# Designing a minibinder for a beech Copia-like protein

The target is the retrotransposon Copia-like N-terminal domain-containing protein from Fagus sylvatica.

Target sequence: MAFESLSKQIIASITNSSLDDPPLSSPYYLHASDNSSLMLVNQPFTGDNFHSWFRSMAMGLTIKNKLEFVDGSIGPPKEGITSPLYPLWNRCNIVVNTWILNCVSKEIHAIVLYKPTTHEIWTILREKILSQ

Starting minibinder, 84 residues: DDDFSESDYDRMYKKVMLNKIKEIIELLRELAMKVVNEIEEAEEENGEDDEEVVELEAILRLLIALLRRADDLAGDLYNEIRNQ

All structures here, and all verdicts on how a change affects binding, are computed rather than measured.

## 1. What does E48V/R68F do to the starting design?

The modelled interface deteriorates sharply, and the binder cannot be placed reliably. Its loop residue Glu48 had a hydrogen bond to target His51 and a salt bridge to target Arg55, and valine can make neither. That loss is a plausible cause, though replacing the second helix's Arg68, which only grazed target Thr62, may also matter.

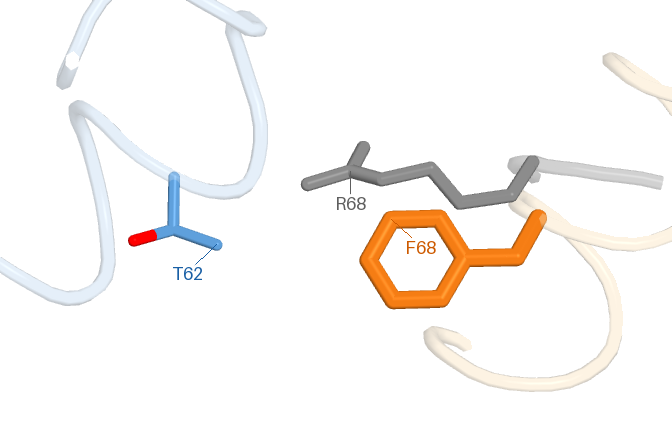
R68F beside target Thr62, with the old side chain in gray, the new one in orange and the target in blue. Only one of the repeated predictions is pictured each time, with dashes for its possible hydrogen bonds; a bond that most other predictions lack is treated as absent in the text.

## 2. How does N37L/E48R fare?

Predicted affinity is lower. On the binder's first helix, Leu37 rests against target Asn42, where asparagine made a hydrogen bond. Binder Arg48 gives up both of glutamate's polar contacts and brings a positive charge close to target Arg55, which probably repels it.

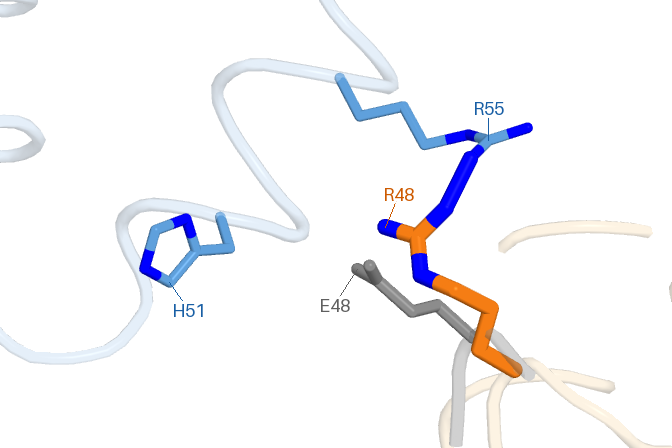
E48R with target His51 and Arg55.

## 3. What comes of E48I/E57S/L67F?

By the model, this design is far less likely to bind, and no dependable pose emerges. Binder Glu48 and Glu57, the latter on the second helix, both formed salt bridges with target Arg55, so removing these two acidic partners may explain the result. Binder Leu67 only brushed target Ile63, and its share is unclear.

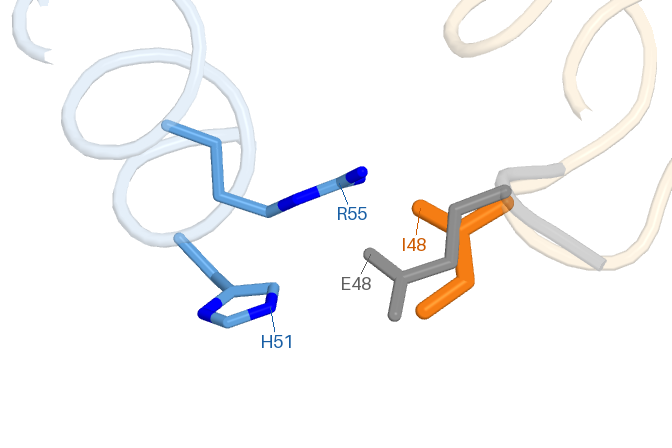
E48I laid onto the earlier design's pose, with target His51 and Arg55.

## 4. Does K22Q/E26T make a difference?

The binder is predicted to bind much more weakly. On its first helix, Gln22 lies against target Leu24 as lysine did. Thr26, however, loses glutamate's hydrogen bonds to target His31 and Ser33, which suggests that threonine is too short to reach them.

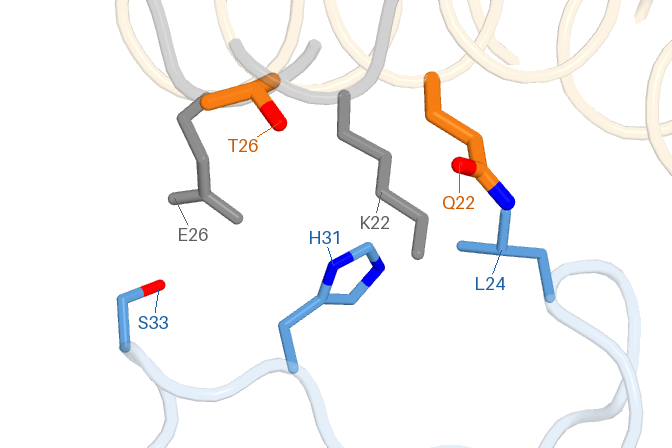
K22Q/E26T near target Leu24, His31 and Ser33.

## 5. What happens with V36I/L67E?

Predicted affinity is far lower, and the binder's placement becomes uncertain. Val36, on its first helix, had sat against target Met59, while binder Leu67 skimmed target Ile63. A charge beside this hydrophobic patch could be costly, as could isoleucine's extra bulk, but the trial cannot separate the two.

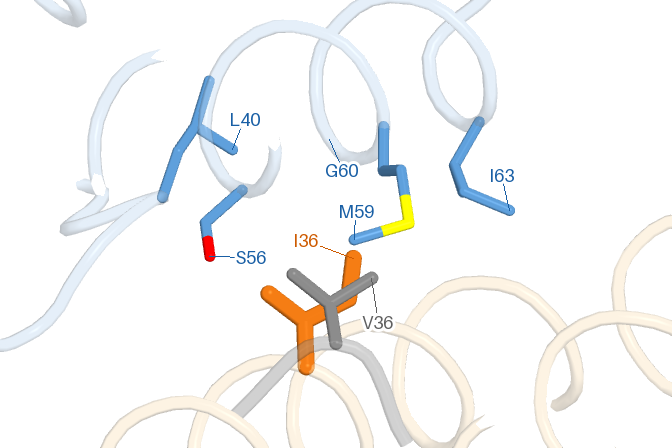
V36I among target Leu40, Ser56, Met59, Gly60 and Ile63.

## 6. Where does D8E/V36L/N37S lead?

The modelled interface improves, and this design becomes the parent sequence for the trials that follow. Binder Leu36 keeps valine's contact with target Met59 and also reaches Ser56 and Ile63. Binder Ser37 retains a hydrogen bond to target Asn42 and adds one through its backbone, although binder Ile39 loses touch with target Met59.

Position 8 makes no lasting target contact either way. A better fit around positions 36 and 37 is the likely explanation, but no replacement is tested alone.

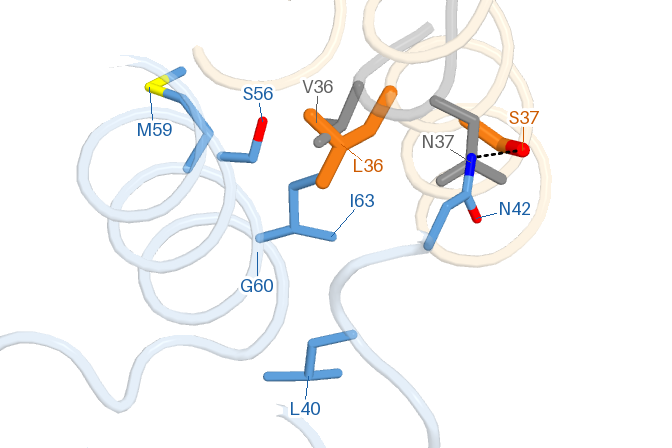
V36L/N37S with target residues including Asn42, Ser56, Met59 and Ile63.

## 7. How does the new parent sequence take L67A/R68Y?

Binding becomes much less likely, by the model, with no trustworthy pose. In the parent sequence, Arg68 hydrogen-bonds to the backbone of target Thr62 and leans on target Asn65. A rigid tyrosine ring may be unable to copy that arrangement, while alanine at 67 removes hydrophobic bulk near target Ile63.

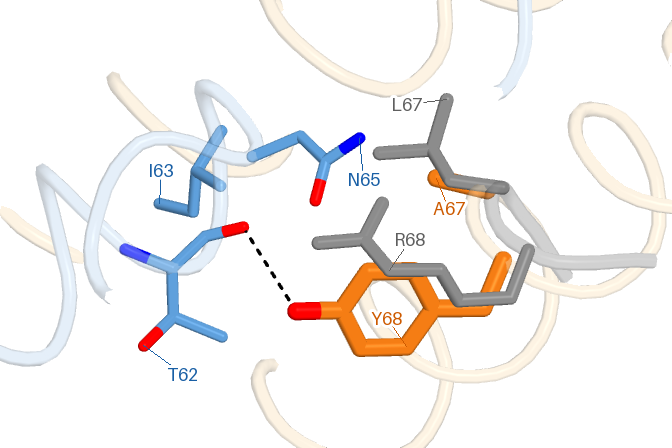
L67A/R68Y beside target Thr62, Ile63 and Asn65.

## 8. What is the effect of E40P/E41R?

The design is predicted to bind more weakly. Binder Glu40 lay against target Val41, Asn42 and Ser56 and hydrogen-bonded to Asn42, whereas Pro40 touches only target Gln43. Proline may also strain the first helix. Binder position 41, marginal before, now makes no stable contact.

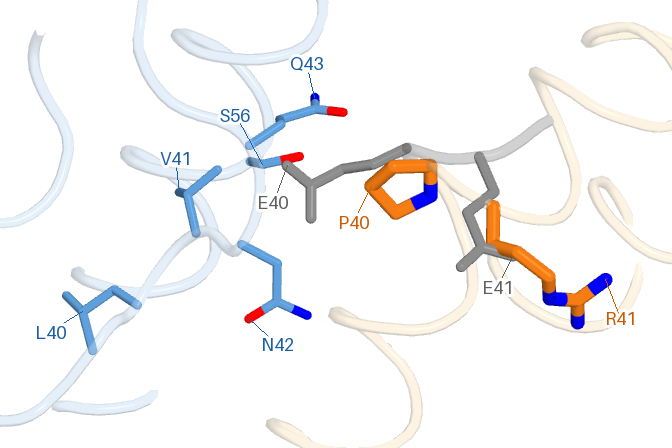
E40P/E41R with target Leu40, Val41, Asn42, Gln43 and Ser56.

## 9. What follows from R29S/M33Q/E40A?

The modelled interface deteriorates badly, and all three first-helix positions lose contacts. Ser29 lacks arginine's salt bridge to target Asp34 and hydrogen bond to target Ser33. Gln33 still meets target Ile63 but loses methionine's packing against target Leu40 and Lys64. Ala40 hardly reaches target Ser56. The losses probably add up.

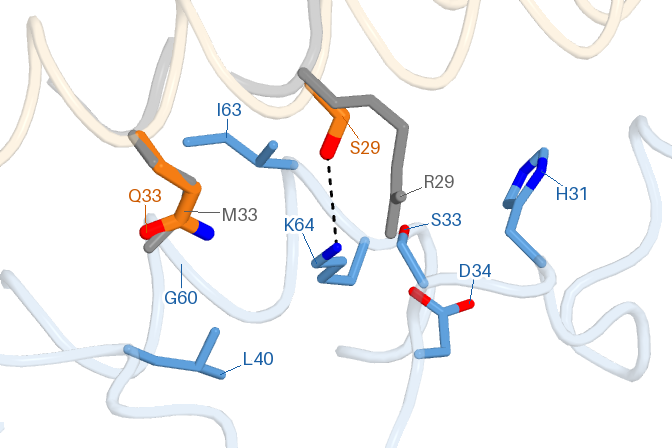
R29S/M33Q near target His31, Ser33, Asp34, Leu40, Ile63 and Lys64.

## 10. How does E40S/R68D/A74V compare with the parent sequence?

Its predicted affinity is much lower. Binder Ser40 hydrogen-bonds to target Ser56 but no longer holds Val41 or Asn42, and binder Asp68 loses arginine's contacts with target Thr62 and Asn65. On the second helix, Val74 meets target Leu24 as alanine did, so the two shortened side chains are the likelier causes.

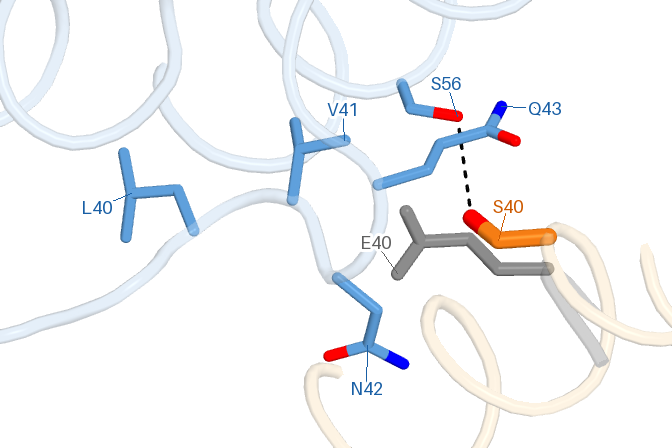
E40S with target Leu40, Val41, Asn42, Gln43 and Ser56.

## 11. What about M33K/L67I?

Much weaker binding is predicted, and the model finds no convincing arrangement. Binder Met33 had nestled against target Leu40, Ile63 and Lys64. Lysine would put a positive charge among hydrophobic side chains and beside another lysine, which looks unfavorable, though the replacement at 67 may contribute.

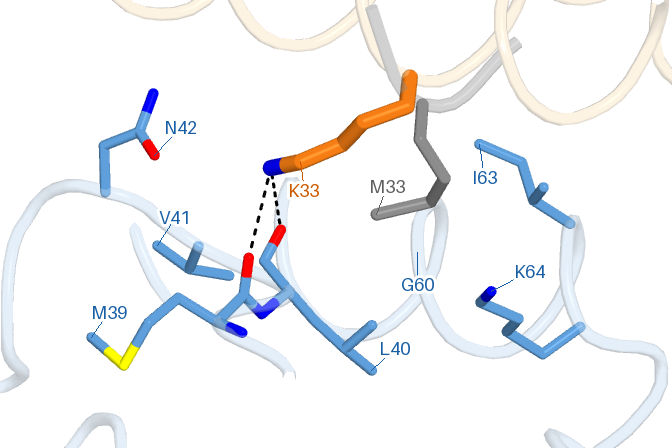
M33K among target residues including Leu40, Gly60, Ile63 and Lys64.

## 12. Does L18K/E41I shift the prediction?

Predicted affinity is about the same, and the parent sequence stays. On the first helix, Leu18 and Glu41 only grazed target Leu24 and Asn42, respectively, and neither new side chain holds a contact. There was apparently little to lose.

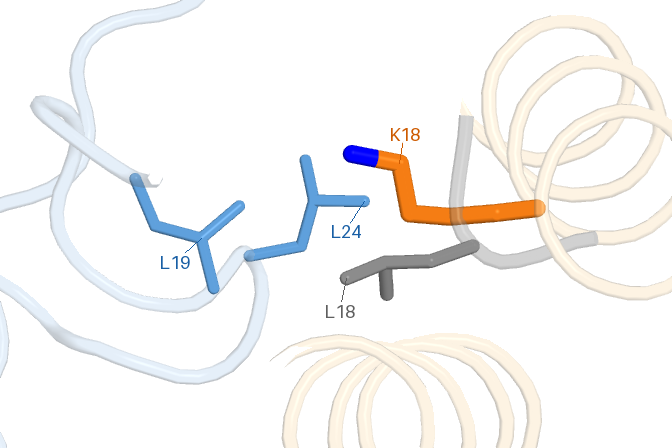
L18K near target Leu19 and Leu24.

## 13. How does R29N/L60V/Y78W turn out?

The design is about as likely to bind, by the model, and is not carried forward. Binder Asn29 loses the salt bridge to target Asp34, but hydrogen-bonds to target Lys64, where arginine placed a like charge. Those effects may offset each other.

On the second helix, Val60 only skims target Met59 and Ile63, where leucine packed. Trp78 keeps tyrosine's contact with target Pro23 but loses Ser13 and Leu19. A new hydrogen bond from binder Arg68 to the backbone of target Ile63 may help compensate.

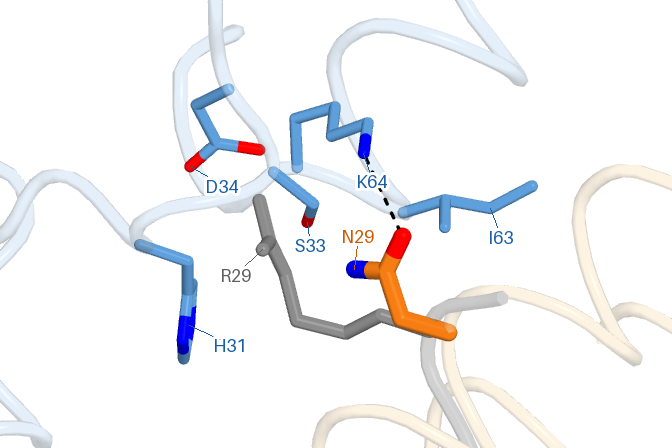
R29N with target His31, Ser33, Asp34, Ile63 and Lys64.

## 14. What does the model make of I25L/M33F/E40D?

Predicted affinity falls steeply, and there is no reliable pose to inspect. Phenylalanine may fit poorly where flexible methionine met target Leu40, Ile63 and Lys64, and aspartate may fall short of target Asn42. Binder Ile25 had only light contact with target Leu24 and His31, but cannot be ruled out.

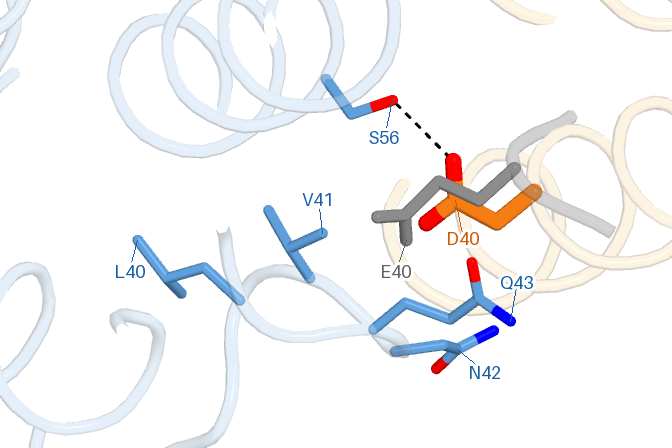
E40D beside target Leu40, Val41, Asn42, Gln43 and Ser56.

## 15. What changes with E26W/E48R?

The modelled interface deteriorates greatly. Binder Trp26 merely brushes target Ser33, without glutamate's hydrogen bonds, and binder Arg48 again faces the like charge of target Arg55. The binder also shifts, and its Leu36 leaves target Ile63. Together with the earlier trials, this suggests that both glutamates help position it.

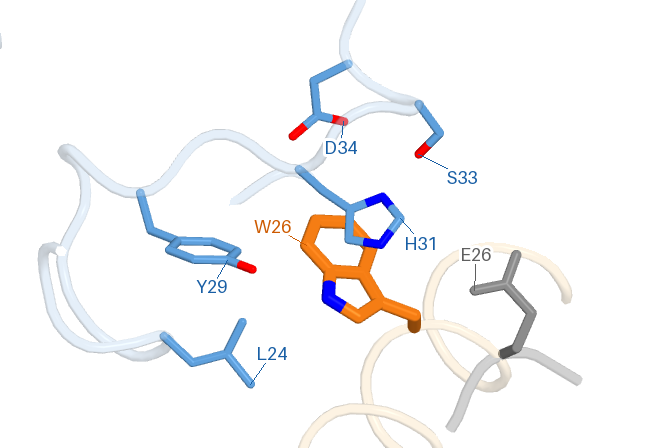
E26W near target Leu24, Tyr29, His31, Ser33 and Asp34.

## 16. What results from L18Y/E40Q?

The design is predicted to bind more tightly, and both replacements are kept. Binder Tyr18 settles against target Leu24, which leucine scarcely reached. Binder Gln40 preserves the packing against target Val41, Asn42 and Ser56, and hydrogen-bonds to the backbones of both Leu40 and Asn42 on the target, although binder Ser37 loses its backbone hydrogen bond.

Glutamine has glutamate's reach but can also donate hydrogen bonds, which may suit this stretch of backbone. Either replacement, or both, could account for the gain.

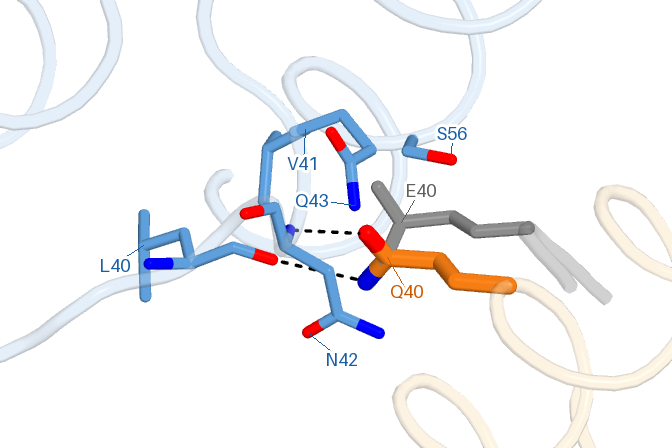
E40Q with target Leu40, Val41, Asn42, Gln43 and Ser56.

## What this target wants from a binder

The best design by prediction is the one from trial 16, which carries D8E/L18Y/V36L/N37S/E40Q relative to the start.

Final sequence: DDDFSESEYDRMYKKVMYNKIKEIIELLRELAMKVLSEIQEAEEENGEDDEEVVELEAILRLLIALLRRADDLAGDLYNEIRNQ

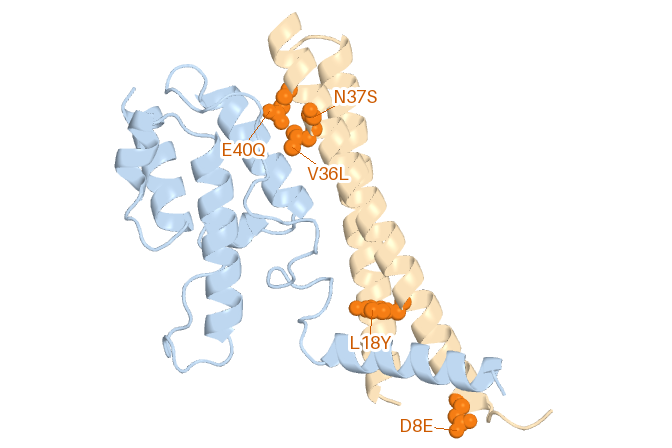
The final complex, with the target in pale blue, the binder in pale orange and side chains that differ from the start as orange spheres.

Every trial combines replacements, so preferences at single positions are inferences. The predictions favor a hydrophobic center over target Leu40, Met59 and Ile63, supplied by binder Ala32, Met33, Leu36, Leu60 and Ile64. Binder Tyr18, Lys22 and Ala74 cover a second patch at target Leu24.

Around these patches, they favor polar side chains with enough reach: glutamine at 40 for the target backbone at Leu40 and Asn42, glutamate at 26 for target His31, and glutamates at 43, 48 and 57 toward target His51 and Arg55. Position 29 can hold arginine or, in the combination tried, asparagine, while every design that replaces binder Arg68 fares much worse.

The predictions argue against a positive charge facing target Arg55, new charges at the hydrophobic center, short side chains or proline at 40, and bulky rings at 26 or 33.